# Designing a minibinder for 2-vinyl bacteriochlorophyllide hydratase

This site asks a binder to cover greasy helical surfaces while also satisfying clusters of arginines and an acidic, polar recess. The target is 2-vinyl bacteriochlorophyllide hydratase from Rhodobacter capsulatus, and the binder has 70 residues. Every structure, gain, loss and tie here is computed rather than measured.

Target sequence: MPNSPQNPSRKALYTEEERARRDATPWTLVQAILAPLQFLAFGVSLVLVVRFLFTGEGYEAATISILIKTLLLYTIMVTGAIWEKVVFGQYLFAPAFFWEDVFSFGVIALHTAYLWALFTGQPDNMQMFIALAAYATYVINAGQFLWKLRQARLQAASEDAGTLVMERGTR

Starting binder: QPKRPLPPHGEPAIVIAATLYVLIDGAQEGDAPPPDESFDDWAERIVDRAENDDDFADDAYAFARHIARQ

In silico complex, binder last:
Amino acid sequence: MPNSPQNPSRKALYTEEERARRDATPWTLVQAILAPLQFLAFGVSLVLVVRFLFTGEGYEAATISILIKTLLLYTIMVTGAIWEKVVFGQYLFAPAFFWEDVFSFGVIALHTAYLWALFTGQPDNMQMFIALAAYATYVINAGQFLWKLRQARLQAASEDAGTLVMERGTR
Amino acid sequence: QPKRPLPPHGEPAIVIAATLYVLIDGAQEGDAPPPDESFDDWAERIVDRAENDDDFADDAYAFARHIARQ
């Protein structure tokens, strides 16, 4: 029973009911599968975009990779909204992920700008710099979220250490 | 530390999400498969950890969600 008395003064990402829904719904498996696919699509496309920008070769491969990444992103936003409704009761901007969703719309805007540049015949380098900007944002947003998760872990570890010290001190 | 048993579809979900999280974050020392560990042994360690550490499971799924949406 050591965990129940403090109640999370730390900001938990899920309530117990939300965890139960997350673990019960097959939409969690869908999201879990889509994540590595998106990361792989990002990694492959980044290499192809950088190769094109440095060598002038592989415009079509880079373009196809960005289109795949973009279609996957739109698919993920739709299926992820369904998942968020099932788990949190709302389609977007659940309190645990509010700023992450804000940042994701920035990424959507950049992918959409890429499509605009492609379909209006803008210069090839401009197209690829928009894609590169989207991918830089990918890295920044992922890094910021890892930092956020790390801070939550460090806070939890600090609270646990304080509890152990208090238990020793009372004896 | 209450155990949280996973439904059958939850085991592949957490294995996938947590593997992605551990590999990218690099903060889960000892969670990466050693050279002689099979994927099955890795998966069992991940499921066991997720069933006994809610914060780990929470973080793994939250990271998978975020990475997917970029």

Below, "position" always refers to the binder, while names such as L29 denote target residues. The binder's first helix, including positions 9 to 25, lies against L29, P36, F39 and L146. Its third, including positions 54 to 69, runs from R19 to the recess around D101. Each candidate modifies the best design so far, and edits carry forward only where stated.

1. Q: Do A to E at position 27, D to Q at 54, A to I at 68 and R to N at 69 compromise binding? The originals respectively graze R150 and R153, pair with R19, touch A35 and I76, and pair with E84 and D101. A: No, predicted binding holds. Position 27 gains a salt bridge to R153, perhaps helping offset those lost at positions 54 and 69.

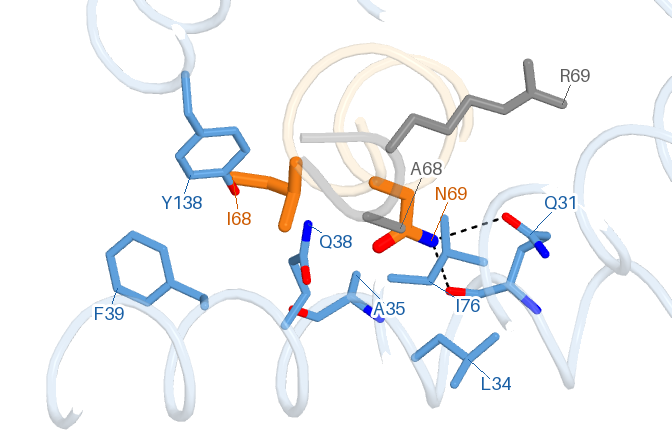
R to N at position 69 and A to I at 68 near target Q31, A35 and F39, with old side chains gray, new ones orange and target residues blue. Only one of the repeated predictions is pictured each time, with dashes for its possible hydrogen bonds; the text counts only contacts that most of the models share.

2. Q: Good or bad for binding: A to M at position 13, Q to N at 28, R to K at 65 and Q to V at 70? The originals respectively touch T28 and L29, graze R153, pair with E84 and D101, and hydrogen-bond to S104 and N141. A: Very bad, by prediction. Lysine keeps both salt bridges, but valine loses glutamine's side-chain hydrogen bonds, one possible cause among the four edits.

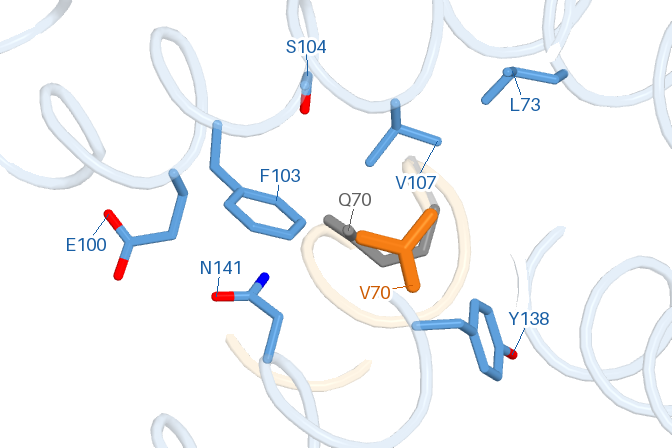
Q to V at position 70, near target S104, Y138 and N141.

3. Q: Weaker or stronger: the binder with H to D at position 9 and I to V at 24? Histidine hydrogen-bonds to the A24 backbone, and isoleucine touches F39. A: Neither, as modelled. Aspartate finds no lasting partner and valine only brushes F39, suggesting that both ends of the first helix have some slack.

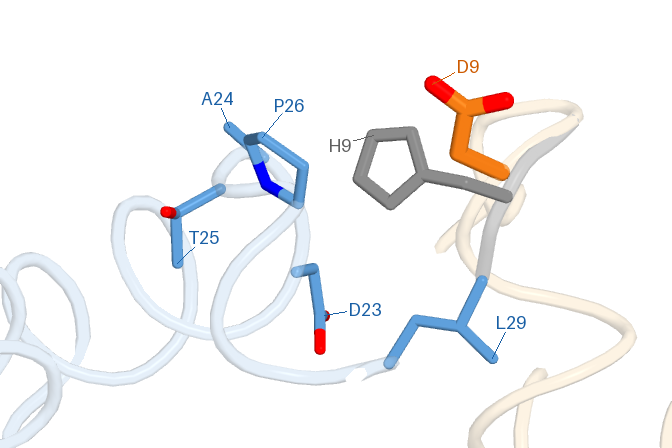
H to D at position 9, near target A24 and T25.

4. Q: If we change P to I at position 12 and A to G at loop position 27, do we lose affinity? Proline touches L29, and alanine grazes R150 and R153. A: No, predicted affinity rises slightly, and both edits carry forward. Isoleucine still meets L29 and may suit a helix better than proline, though neither edit is tested alone.

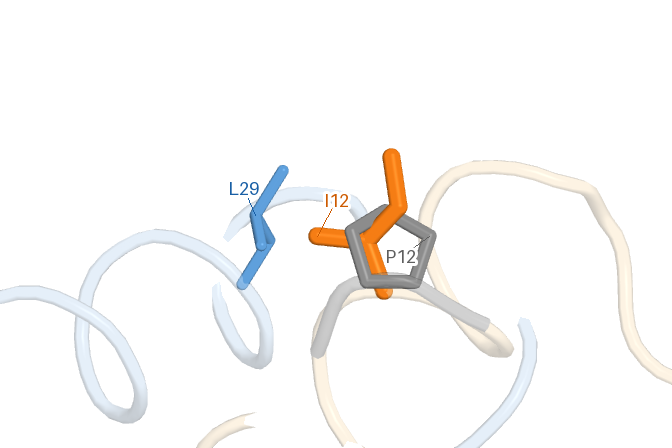
P to I at position 12, beside target L29.

5. Q: Does D to W at position 54 compromise binding? Aspartate pairs with R19 but sits near the similarly charged E16. A: No, it is predicted to match the best design so far. Tryptophan rests against R10, K11, A12 and R19, plausibly trading a salt bridge for packing and less repulsion.

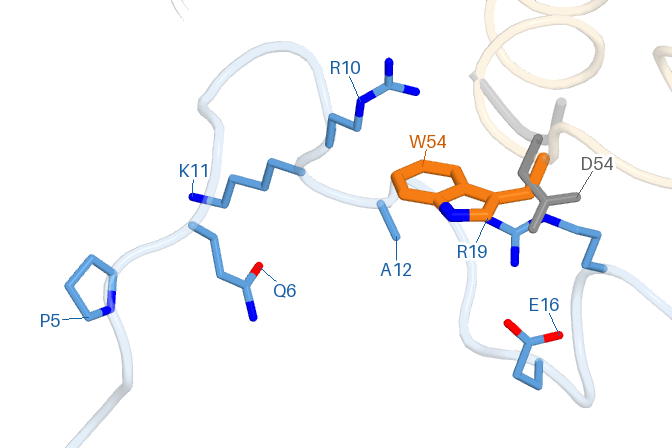
D to W at position 54, near target R10, E16 and R19.

6. Q: Good or bad for binding: D to S at position 55, where aspartate forms a salt bridge with R10? A: Neither, by prediction. Serine hydrogen-bonds to the same arginine, which may be enough.

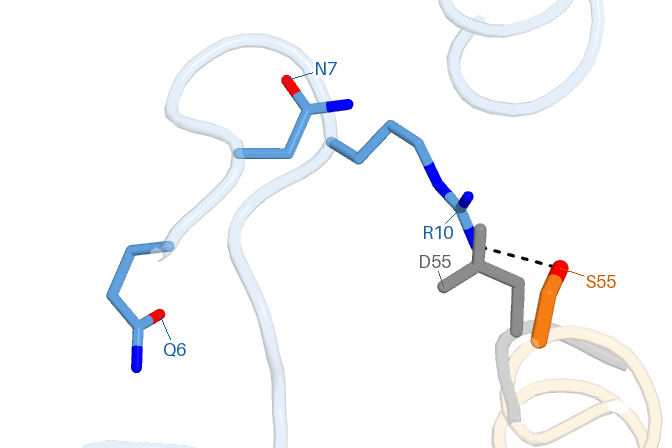
D to S at position 55, near target N7 and R10.

7. Q: Weaker or stronger: the binder with G to A at position 27 and R to F at 69? Glycine skims R153, while arginine pairs with D101 and hydrogen-bonds to S104. A: Neither, as computed. Alanine makes no lasting contact. Phenylalanine lies against I76, M77 and G80, so packing may replace the lost charge pair.

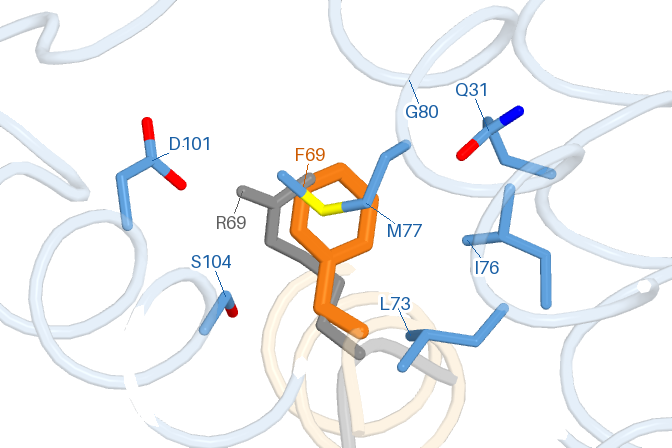
R to F at position 69, near target I76, M77 and D101.

8. Q: If we change D to Y at position 25 and H to Y at 66, do we lose affinity? Aspartate pairs with R150 and R153, and histidine meets N141 and F145. A: No, predicted affinity is kept. Position 66 retains its partners, while the ring at position 25 covers L146, L149 and R153, perhaps repaying the lost salt bridges.

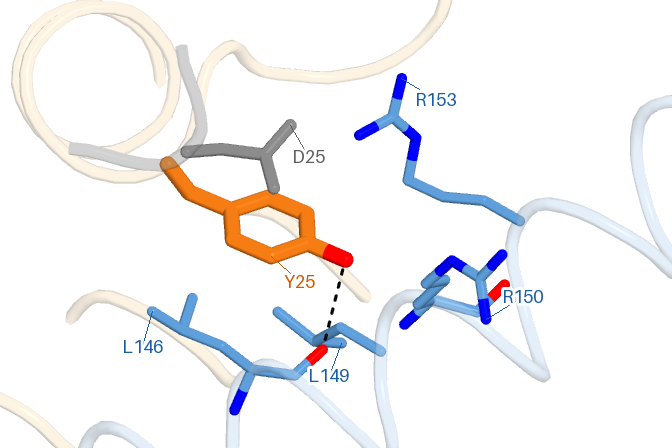
D to Y at position 25, near target L146, R150 and R153.

9. Q: Do L to N at position 6, D to T at 53, D to S at 55 and A to M at 68 compromise binding? The originals respectively touch D23, lack a steady partner, pair with R10, and nestle against A35 and I76. A: Yes, predicted binding suffers badly. The binder cannot be placed reliably, so contacts offer no explanation. The serine edit is neutral alone, which casts suspicion on the others or the combination.

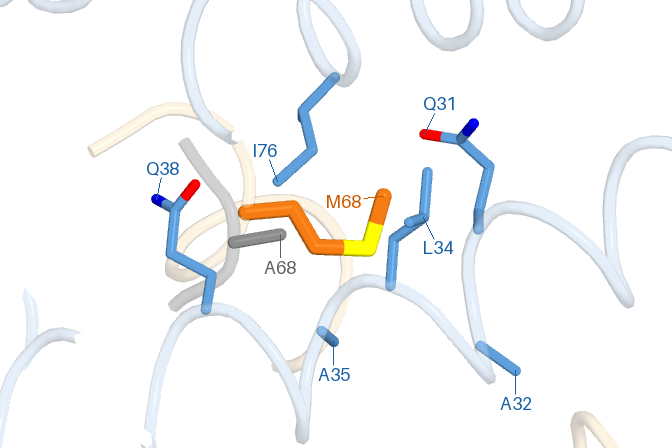
A to M at position 68, near target A35, Q38 and I76.

10. Q: Good or bad for binding: I to W at position 16 and I to L at 24? The first isoleucine covers A32, I33 and P36, and the second meets F39. A: Neither, as modelled. Both replacements keep those partners, suggesting that extra bulk adds little here.

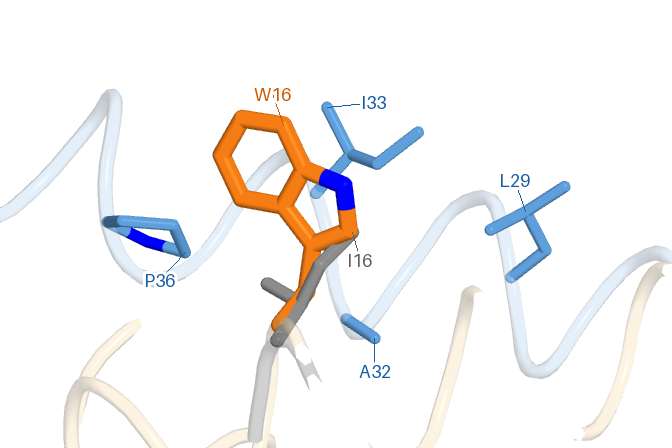
I to W at position 16, near target A32, I33 and P36.

11. Q: Weaker or stronger: the binder with Q to P at loop position 28 and E to D at second-helix position 44? Glutamine grazes R153, and glutamate has no regular target partner. A: Predicted strength is about equal. Proline settles against R153, apparently too small a gain to matter, and position 44 stays unengaged.

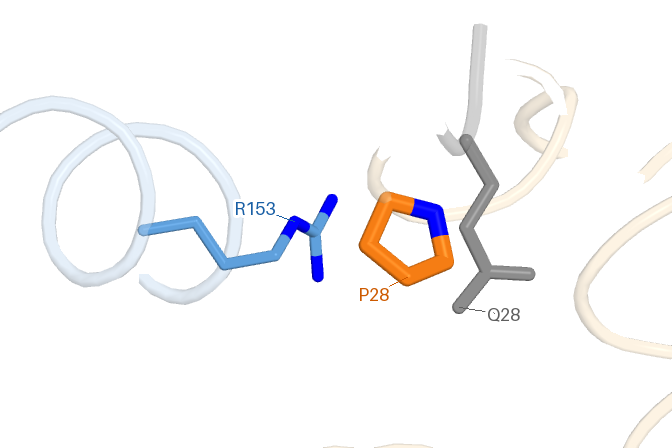
Q to P at position 28, beside target R153.

12. Q: If we change I to Y at position 16, N to Y at 52, R to M at 69 and Q to Y at 70, do we lose affinity? The originals respectively cover A32, I33 and P36, lack a partner, pair with D101, and hydrogen-bond to N141. A: Yes, predicted affinity falls. Position 16 leaves P36, and positions 65 and 69 lose their D101 salt bridges. Position 70 gains packing but, as in candidate 2, loses its N141 hydrogen bond, a possible shared cause.

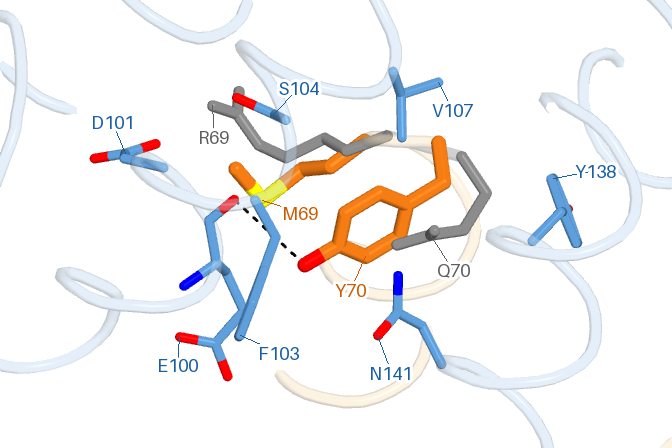
Q to Y at position 70 and R to M at 69, near target D101, S104 and N141.

13. Q: Do L to M at position 20 and A to V at 62 compromise binding? Leucine touches A35 and P36, and alanine touches F145. A: No, computed binding is level. Those contacts survive and valine also reaches F97, so these modest nonpolar swaps seem to fit.

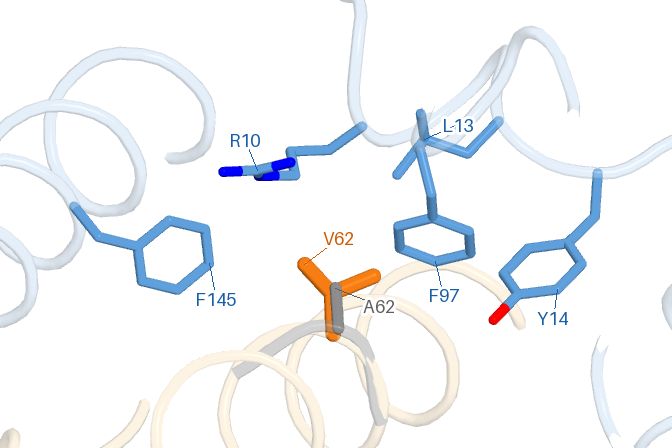
A to V at position 62, near target F97 and F145.

14. Q: Good or bad for binding: H to Y at position 9, A to F at 62, H to R at 66 and I to F at 67? The originals respectively meet A24 and P26; F145; N141 and F145; and F39 and Y138. A: Neither, by prediction. Positions 9 and 67 keep their partners, while position 62 shifts to L13, F97 and E100, and position 66 to E100. Gains and losses may cancel.

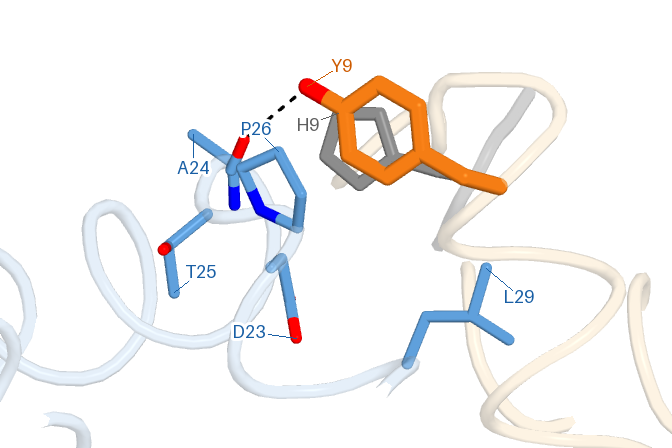
H to Y at position 9, near target A24, T25 and P26.

15. Q: Weaker or stronger: the binder with R to N at loop position 4, I to M at 16, L to W at 20 and I to W at 24? Arginine pairs with D23, and the others line the nonpolar strip from A32 to F39. A: Weaker, as computed. Both tryptophans reach F39, but position 4 disengages and position 25 loses L146 and its R153 salt bridge. Lost charge pairs or a helix displaced by bulk could be responsible.

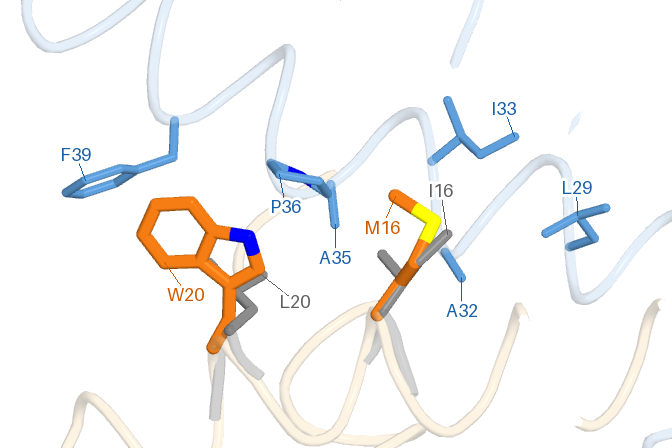
I to M at position 16 and L to W at 20, near target I33, P36 and F39.

16. Q: If we change P to D at position 34, a loop site with no lasting target contact, do we lose affinity? A: No, we gain predicted affinity, and the edit carries forward. Aspartate has no partner either, so direct contacts do not explain this. Altered loop shape or long-range attraction to target arginines might contribute.

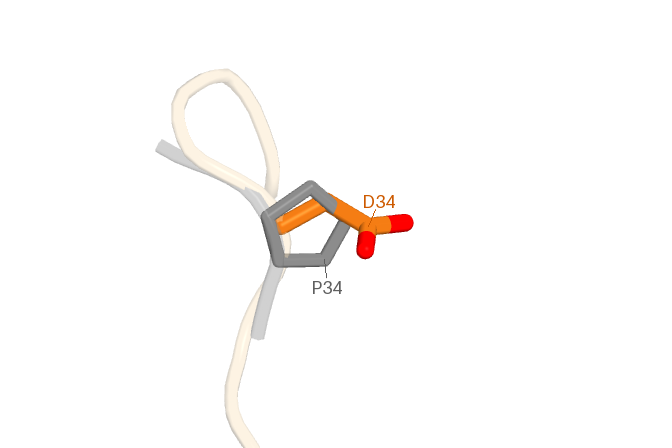
P to D at position 34, with no target residue near enough to show.

17. Q: Do H to D at position 9, I to E at 12, Q to L at 28 and A to L at 60 compromise binding? The originals respectively hydrogen-bond to the A24 backbone, touch L29, hydrogen-bond to R153, and lack a partner. A: No, predicted binding improves, and all four carry forward. Aspartate meets L29, glutamate only brushes it, and position 60 stays unengaged. Leucine at position 28 lies against R150, R153 and L154. Covering their hydrocarbon portions may help, but no edit can take sole credit.

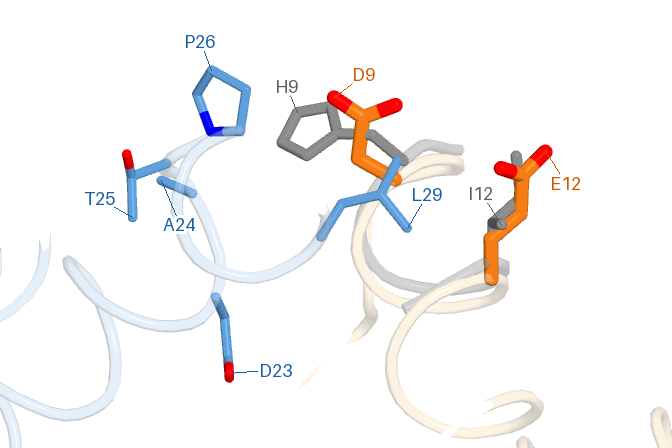
H to D at position 9 and I to E at 12, near target A24 and L29.

Candidate 17 is the overall best, predicted to bind far better than the start, with a confidently modelled interface. Its new binder residues are D9, E12, G27, L28, D34 and L60.

Final binder: QPKRPLPPDGEEAIVIAATLYVLIDGGLEGDAPDPDESFDDWAERIVDRAENDDDFADDLYAFARHIARQ

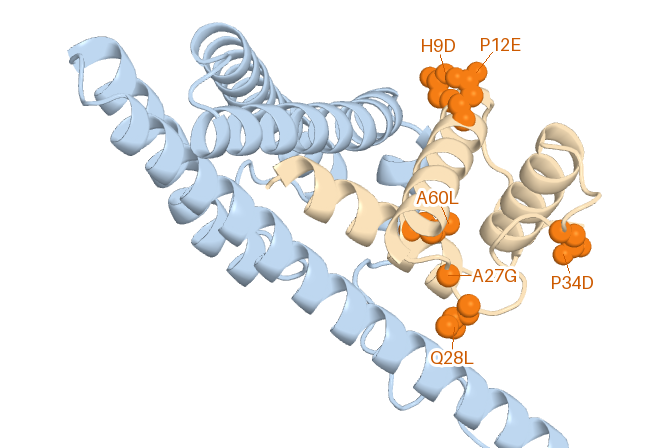
The final complex, with the target pale blue, the binder pale orange and side chains that differ from the start as orange spheres.

The predictions favor nonpolar side chains at positions 16, 20 and 24 along the strip from A32 to F39. Around R150 and R153, the favored design has tyrosine at position 21, aspartate at 25 and leucine at 28, with another aspartate off the interface at position 34. Aspartate at position 58 pairs with R19 and R22, arginine at position 65 serves the acidic recess, and glutamine at position 70 hydrogen-bonds to N141. Positions 54, 55, 66 and 69 appear to tolerate varied chemistry. The predictions argue against replacing that terminal glutamine with nonpolar or aromatic residues, combining tryptophans at positions 20 and 24 with loss of arginine at position 4, or changing positions 6, 53 and 68 together, though each warning rests on grouped edits.